Scientist: A helical lysine on our target, large ribosomal subunit protein uL23, sits among aspartates and tyrosines from the starting antibody Fv.

The target is: MDYSHVLLSPVVTEKTTSQQAAHKYTFFVHLNANKIEVRKAVEKMYGVAVKAVNFILVLKKVRVVGRGRSITKRPARRKAVVTIDAKQLIDFNKFSKK

The Fv starts as: VH: QVQLVQSGAEVKKPGASVKVSCKASGYDFDFIYMHWVRQAPGQGLEWMGRINPGYGETKYAPRLQDRVTMTRDTSTSTVYMELSSLRSEDTAVYYCASGWYYLLYWGQGTTVTVSS VL: DVVMTQSPLSLPVTLGQPASISCKSSQSLVDDDGYTLLNWFQQRPGQSPRRLIYQISRRDPGVPDRFSGSGSGTDFTLKISRVEAEDVGVYYCLQVFGDYQLFGQGTRLEIK

Predicted structure:
């Protein structure tokens, strides 16, 4: 997998923001991404040491659309909680695929 | 905390081999490359190669590929660098450094002296 | 083969004056993702190297803002706006290229 497509977006909520004090940062990642690919992508993008990656599965929900049909949202998505070195920071404003 | 602790200084004769160890702690050893970089007295840094500790895959600098071997022991989180057919020019401080794209953490260095 | 060339190799500087170190690559090293993984390291006497700057211009935490990096393509520069006594040491540029780590020769910074 092209590593520029492993990280989809940062996850910024009150809970994930509070986890930054524990040096934990959360991203939506490609469903097929593995821990190695996530580590590589975060290191490359932010120049930081990744100490651990833990995945959280976010299940898709099927919704009924008009005319009795349902859509399957393609992204069942994963969150990756990335733990970095205590002396380092990730600035989500610098999230860039370029 | 991430630490890379290297084995002690070595004195060798020309033609011998040396094996330097680097023990990692504070991160998932199997999932980050380990690099070796050496520095001869009064000289600059020279990248020697790296190992993927997860399954032992290596890449070596072309100048050294015939003489260098890198291995690992995942049960002790330790990487080894062996340099054979030593010459006086191999006298240097040998560093291990971890990271995929960057050299993020460095060991303390191991002095290897090659003298007749 | 890609070669990283630093100049000058020796840089005596008066305290409080600026310093500038050049690093040139023999070819452009922009990777498939559009990154130039050009780093600057400082090695103080008797110590292991320490990264100051990654991706040309991004300072590591704890690195004073008197250090700045710039450049593009094949030409890169490390600047110290006002040299302090603690800045004595050797400075290396490092370019990541594929699986390889490509060091410059180093620039020894000394106080006059």
């Amino acid at each position: 997998m092209d590593y520029s497509h492993v990280l989809l977006s940062p996850v910024v909520t009150e809970k994930t923001t509070s986890q930054q004090a524990a040096h934990k940062y959360t991203f939506f990642v490609h469903l097929n991404a593995n821990k190695i690919e996530v580590r590589k992508a975060v290191e490359k993008m932010y120049g930081v040491a990744v100490k651990a990656v833990n995945f959280i599965l976010v299940l898709k929900k099927v919704r009924v659309v008009g005319r009795g049909r349902s859509i399957t949202k393609r992204p069942a998505r994963r969150k990756a909680v990335v733990t970095i070195d205590a002396k380092q920071l990730i600035d989500f404003n610098k999230f860039s695929k370029k | 905390q991430v630490q890379l602790v290297q084995s002690g200084a070595e004195v060798k004769k020309p033609g011998a081999s040396v094996k330097v160890s680097c023990k990692a702690s504070g991160y998932d050893f199997d999932f980050i490359y380990m690099h070796w970089v050496r520095q001869a007295p009064g000289q600059g840094l020279e990248w020697m190669g790296r190992i993927n500790p997860g399954y032992g895959e290596t890449k070596y600098a072309p100048r050294l590929q015939d003489r260098v071997t890198m291995t690992r022991d995942t049960s002790t989180s330790t990487v080894y660098m062996e340099l054979s057919s030593l010459r006086s020019e191999d006298t240097a401080v040998y560093y291990c450094a971890s990271g995929w794209y960057y050299l993020l953490y460095w060991g303390q260095g191991t002095t290897v002296t090659v003298s007749s | 083969d890609v070669v990283m060339t630093q100049s000058p190799l020796s840089l005596p500087v008066t305290l409080g004056q600026p310093a500038s170190i050049s690093c040139k690559s023999s070819q452009s090293l922009v990777d498939d993702d559009g990154y130039t993984l050009l780093n600057w390291f400082q090695q103080r006497p008797g110590q292991s190297p320490r990264r100051l700057i990654y991706q040309i211009s991004r300072r590591d935490p704890g690195v004073p803002d008197r250090f700045s990096g710039s450049g593009s393509g094949t030409d890169f520069t490390l600047k110290i706006s006002r040299v302090e006594a603690e800045d004595v040491g050797v400075y290396y540029c490092l370019q990541v290229f594929g699986d390889y780590q490509l060091f410059g020769q180093g620039t020894r910074l000394e106080i006059k």

What else makes up the site?

Colleague: Numbering sequentially along each chain, that lysine is K44. The target's R39, K40 and E43 share its helix, followed by a loop from G47 to V50. All structures and binding changes here are computed, and none is confirmed by measurement.

Scientist: Would light-chain L37F improve our starting baseline?

Colleague: No, a large predicted setback. This CDR-L1 leucine rests against target K44, and the phenylalanine variant has no reliable pose, so the cause is unclear.

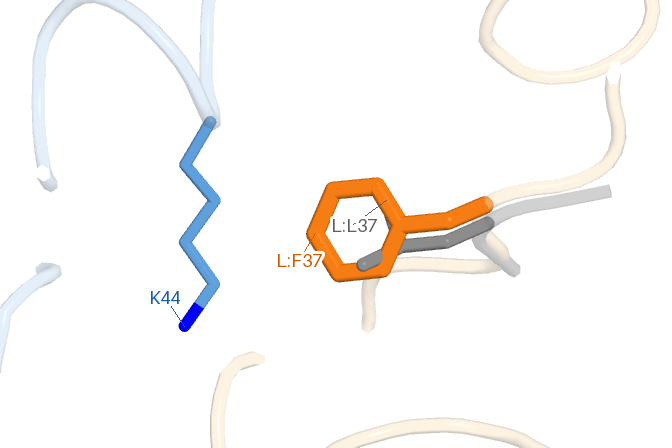
Light-chain L37F beside K44, with the old side chain gray, the new orange and target residues blue. Dashes in these pictures mark polar contacts in a single prediction; some don't hold up in repeat predictions, and the text doesn't count them.

Scientist: Does light-chain R58E bind better or worse?

Colleague: Worse, as predicted. This CDR-L2 arginine sits near the target's positive K94, so glutamate looks complementary, but no dependable pose emerges to explain the loss.

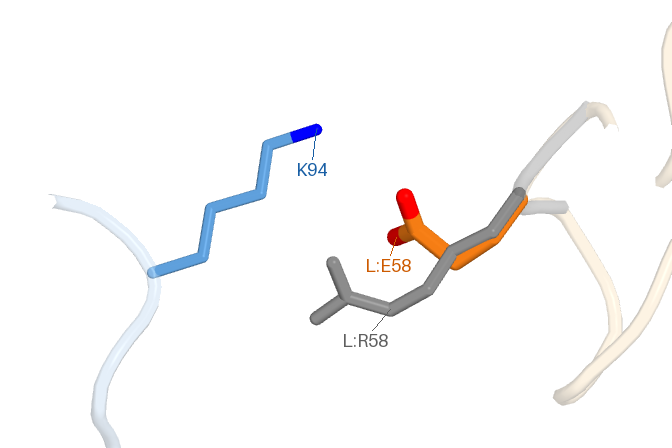
Light-chain R58E near target K94, laid onto the earlier pose.

Scientist: Does heavy-chain D28E/I32T with light-chain L37M improve complementarity?

Colleague: Predicted binding is about unchanged, so the baseline stays. In CDR-H1, E28 loses the aspartate's salt bridge to target R39, and position 32 trades a faint touch on V50 for one on E43. Light-chain M37 still lies against target K44.

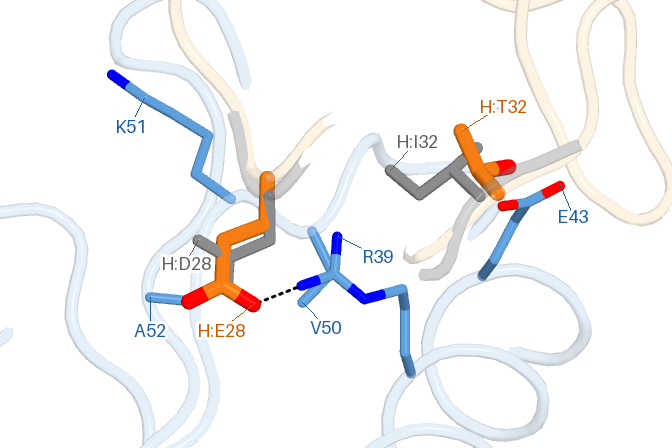
Heavy-chain D28E/I32T near target R39, E43, V50 and K51.

Scientist: Is light-chain Y35W a stronger binder, a weaker one, or no change?

Colleague: A much weaker predicted binder. The CDR-L1 tyrosine covers target K44 and M45, while tryptophan yields no trustworthy pose. Its double ring may be too large.

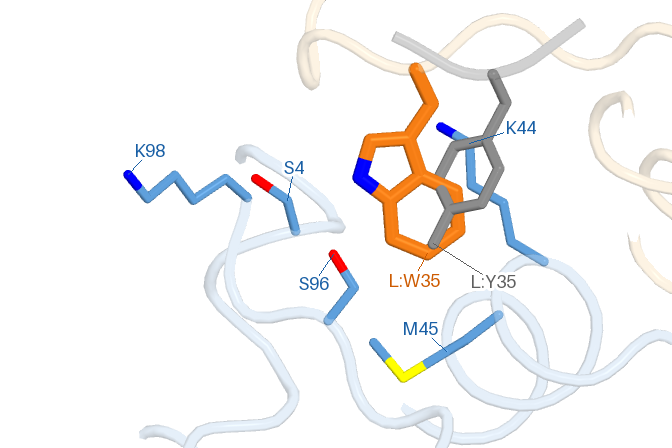
Light-chain Y35W near target S4, K44 and M45.

Scientist: Would heavy-chain Y101P improve our hit?

Colleague: No, the predicted setback is large. This CDR-H3 tyrosine lies against target K40 and K44, and its backbone hydrogen-bonds to E43. Proline lacks both the aromatic ring and a backbone NH, which may be why no convincing pose forms.

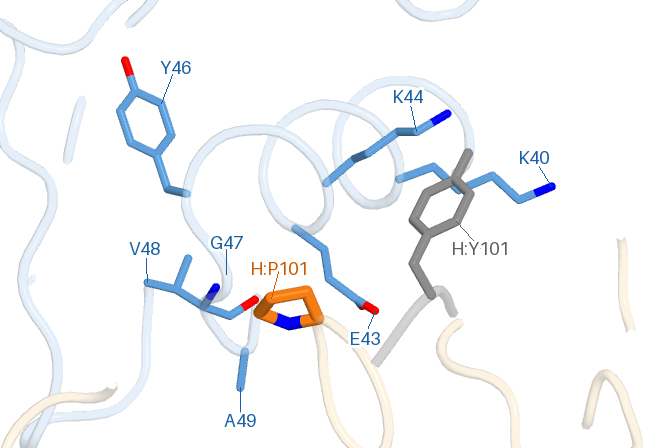
Heavy-chain Y101P near target K40, E43 and K44, laid onto the earlier pose.

Scientist: Better or worse with heavy-chain I32P?

Colleague: Predicted better, making it the new baseline. Isoleucine only grazes target V50, and proline only grazes R39. However, heavy-chain D28 exchanges its R39 salt bridge for a backbone-to-backbone hydrogen bond with K51 and contact with A52. I infer that proline shapes CDR-H1 to meet that target strand.

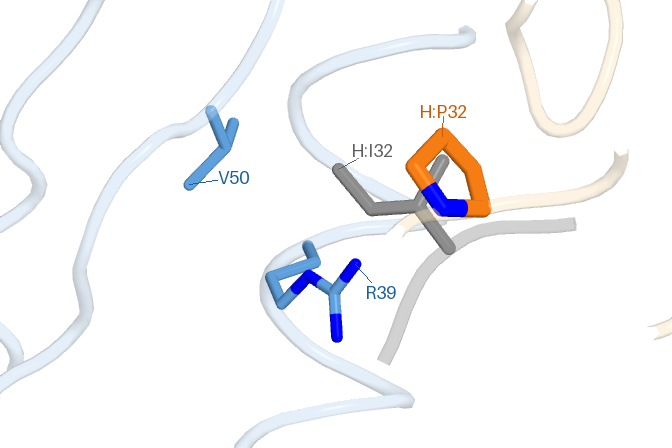
Heavy-chain I32P near target R39 and V50.

Scientist: Does heavy-chain Y105E with light-chain L37F/R58E improve the fit?

Colleague: Yes, modelled binding improves, and all three carry forward. In CDR-H3, E105 gives up the tyrosine's A49 contact and D85 hydrogen bond, and bridges to target K87 despite the negative D85 nearby. Light-chain F37 lies against target K44, and E58 forms a salt bridge with K94. Both light-chain edits lost ground alone earlier, so context seems to matter, and no single edit earns the credit.

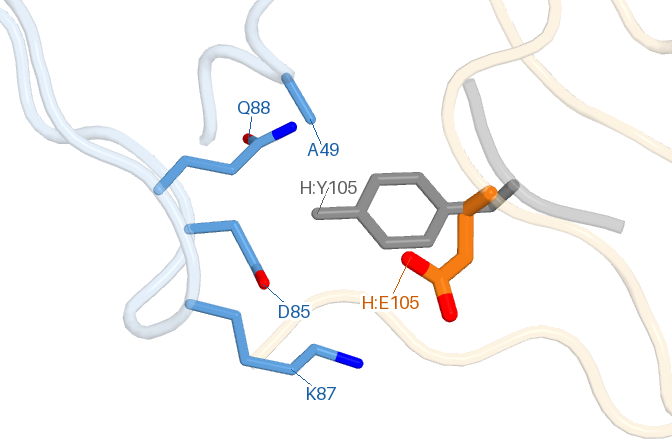
Heavy-chain Y105E near target A49, D85 and K87.

Scientist: Which bin for heavy-chain Y101D with light-chain D33E/G34A?

Colleague: Much weaker, by prediction, with no settled pose. Y101D removes the ring against target K40, E43 and K44. In CDR-L1, D33E lengthens a salt-bridge partner of K44, and G34A restricts a backbone with no lasting target contact. Any could be responsible.

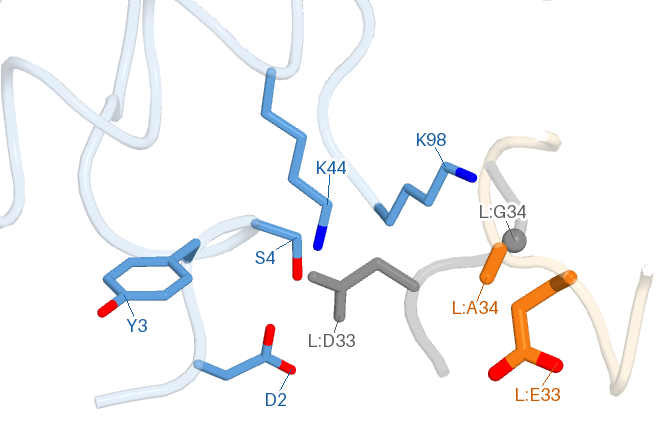
Light-chain D33E/G34A near target D2, Y3 and K44, laid onto the earlier pose.

Scientist: Would switching to heavy-chain D30E be an improvement?

Colleague: No, a predicted setback. The backbone hydrogen bond from this CDR-H1 position to target R39 disappears. Heavy-chain D28 also leaves K51 and A52 for its old R39 salt bridge, suggesting that one extra methylene undoes the loop's arrangement.

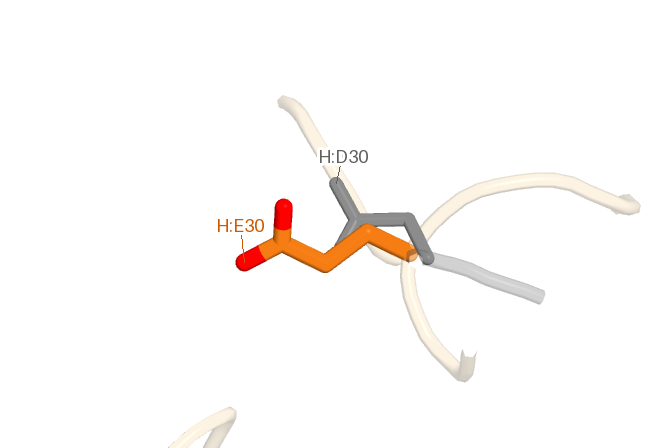
Heavy-chain D30E, with no target residue close enough to draw.

Scientist: Does light-chain Y35E come out better or worse?

Colleague: Worse in the prediction. Glutamate loses the ring's contacts with target K44 and M45, and light-chain Q55 loses its hydrogen bond to the M45 backbone. Covering the lysine's hydrocarbon stem seems more useful here than offering another negative charge.

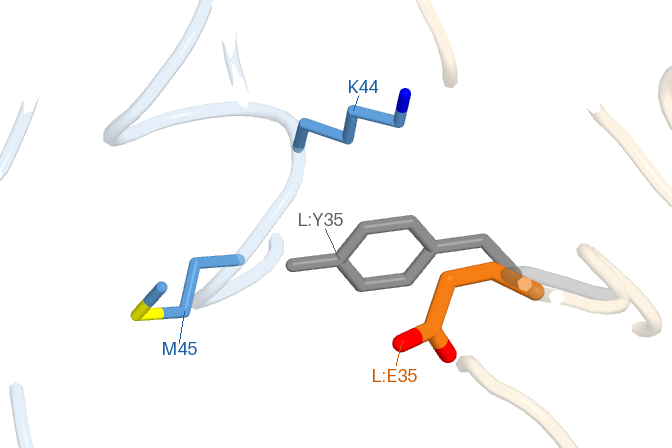
Light-chain Y35E near target K44 and M45.

Scientist: Does heavy-chain P32Q improve complementarity?

Colleague: No, computed binding worsens greatly. Either residue only skims the target, but its neighbours shift: heavy-chain Y27 leaves target V50, D28 leaves A52 and F29 leaves R39. That fits proline holding the loop's shape.

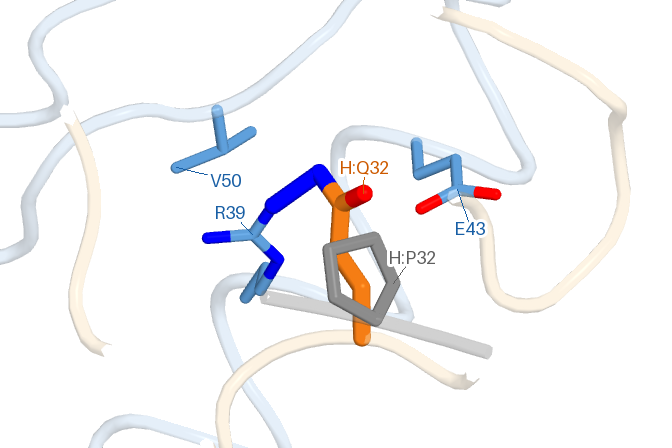
Heavy-chain P32Q near target R39, E43 and V50.

Scientist: Stronger, weaker or unchanged with heavy-chain Y101K?

Colleague: Much weaker, as modelled. The backbone hydrogen bond to target E43 survives, but the close fit against K40, E43 and K44 goes. That bond alone appears insufficient without the ring, and the target's two lysines may repel a third.

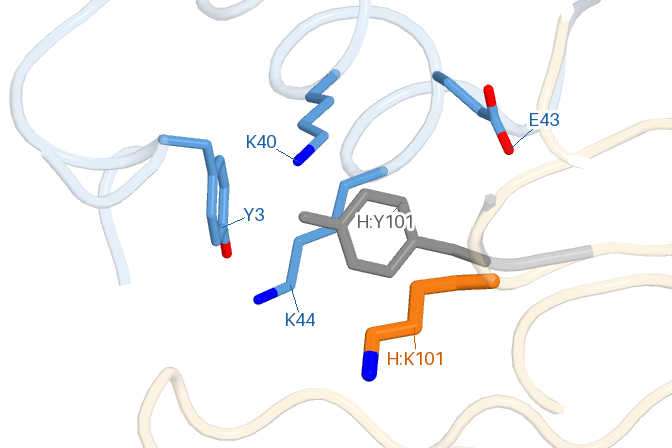
Heavy-chain Y101K near target K40, E43 and K44.

Scientist: Would light-chain G34L improve on the baseline?

Colleague: No, a large computed setback. Neither residue keeps contact with the target, yet the pose changes. CDR-L1 may need glycine's backbone freedom, though the contacts cannot establish that.

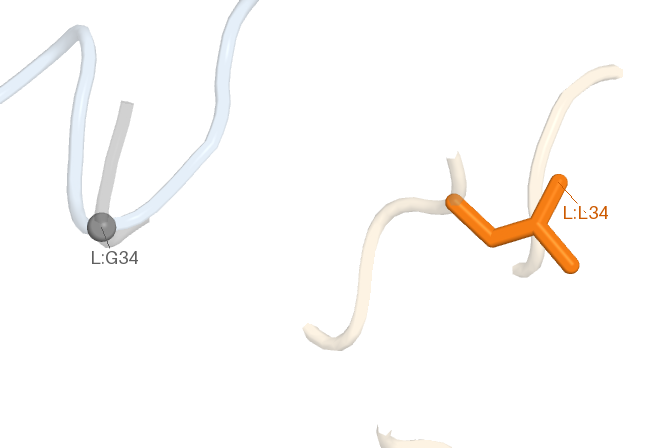
Light-chain G34L, with the old binder laid onto the new pose and no target residue close enough to draw.

Scientist: Better or worse with heavy-chain N52S and light-chain Y35F/Y100L?

Colleague: Predicted better, and this becomes the baseline. Light-chain F35, lacking the hydroxyl, keeps target K44 and M45 and adds Y3, a plausible partner for a nonpolar ring. Heavy-chain F29 gains target V53, while Y102 loses its backbone bond to E43. The other edits, in CDR-H2 and CDR-L3, make no persistent contact, but their contribution cannot be separated.

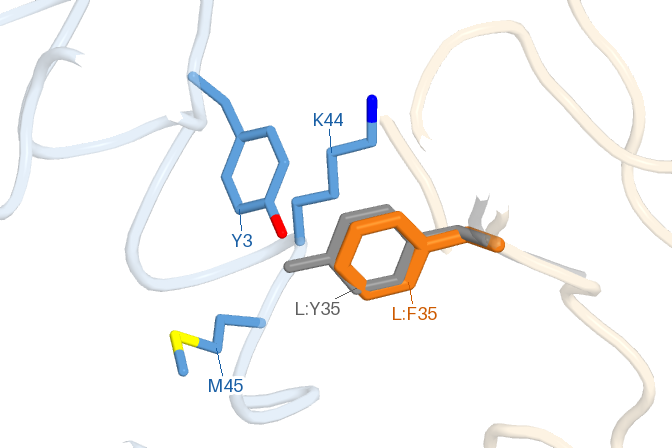
Light-chain Y35F near target Y3, K44 and M45.

Scientist: Does heavy-chain G99S with light-chain F35L/Y54K improve the fit?

Colleague: No, predicted binding falls sharply, leaving no credible pose. Serine enlarges a CDR-H3 glycine that brushes target E43, and leucine replaces the ring against Y3, K44 and M45. Lysine replaces a framework tyrosine that touches target Y46 and G47 and hydrogen-bonds to the Y46 backbone. The blame cannot be divided.

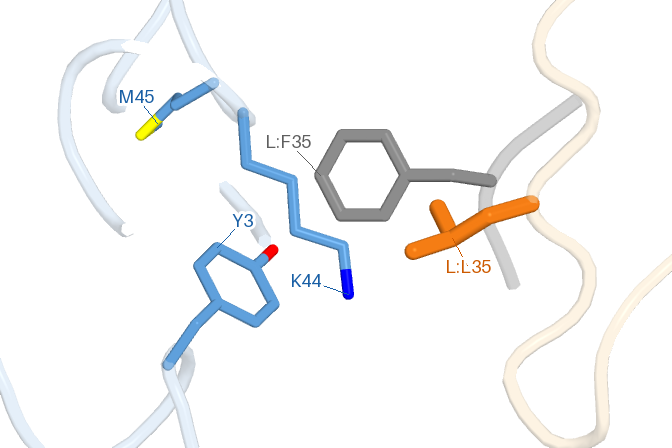
Light-chain F35L near target Y3, K44 and M45, laid onto the earlier pose.

Scientist: Which bin for heavy-chain Y27R/D30E/L104Y?

Colleague: A much weaker predicted binder. In CDR-H1, R27 loses target V50 and E30 loses the backbone bond to R39. In CDR-H3, Y104 keeps target E43, V48 and A49 but loses G47. D30E was already unfavorable alone, though the others may contribute.

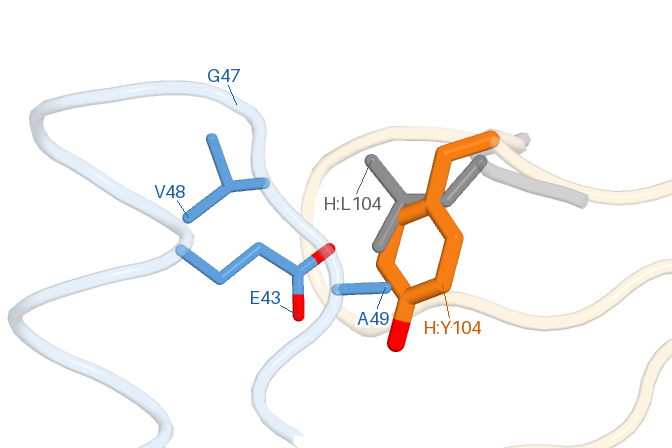
Heavy-chain L104Y near target E43, G47, V48 and A49.

Scientist: Which design is best overall?

Colleague: The one carrying heavy-chain I32P/N52S/Y105E and light-chain Y35F/L37F/R58E/Y100L. It is predicted to bind far better than the start, with a confidently modelled interface.

Its sequence is: VH: QVQLVQSGAEVKKPGASVKVSCKASGYDFDFPYMHWVRQAPGQGLEWMGRISPGYGETKYAPRLQDRVTMTRDTSTSTVYMELSSLRSEDTAVYYCASGWYYLLEWGQGTTVTVSS VL: DVVMTQSPLSLPVTLGQPASISCKSSQSLVDDDGFTFLNWFQQRPGQSPRRLIYQISERDPGVPDRFSGSGSGTDFTLKISRVEAEDVGVYYCLQVFGDLQLFGQGTRLEIK

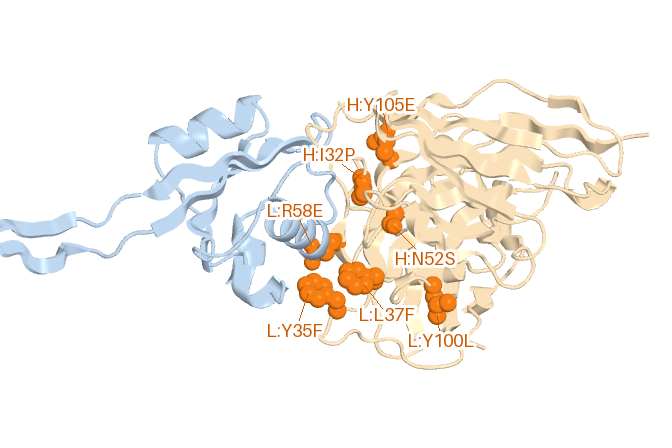
The final complex, with the target pale blue, the binder pale orange and changed side chains as orange spheres.

Scientist: So what does this target want from a binder?

Colleague: The predictions favor rings against the helix from R39 to M45, especially tyrosine at heavy-chain 101, flanked by W100 and Y102, and a phenylalanine-sized ring at light-chain 35. Light-chain D31 and D33 supply negative charges for target K44, and in the best design E58 does so for K94. Heavy-chain L104 and light-chain Y54 cover the stretch around target G47.

They also favor apparent loop-shaping residues: heavy-chain P32 and D30, which seem to set D28 against the target's K51 strand, and light-chain G34. They argue against charge or proline at heavy-chain 101, tryptophan or glutamate at light-chain 35, and treating residues with little target contact as free to change.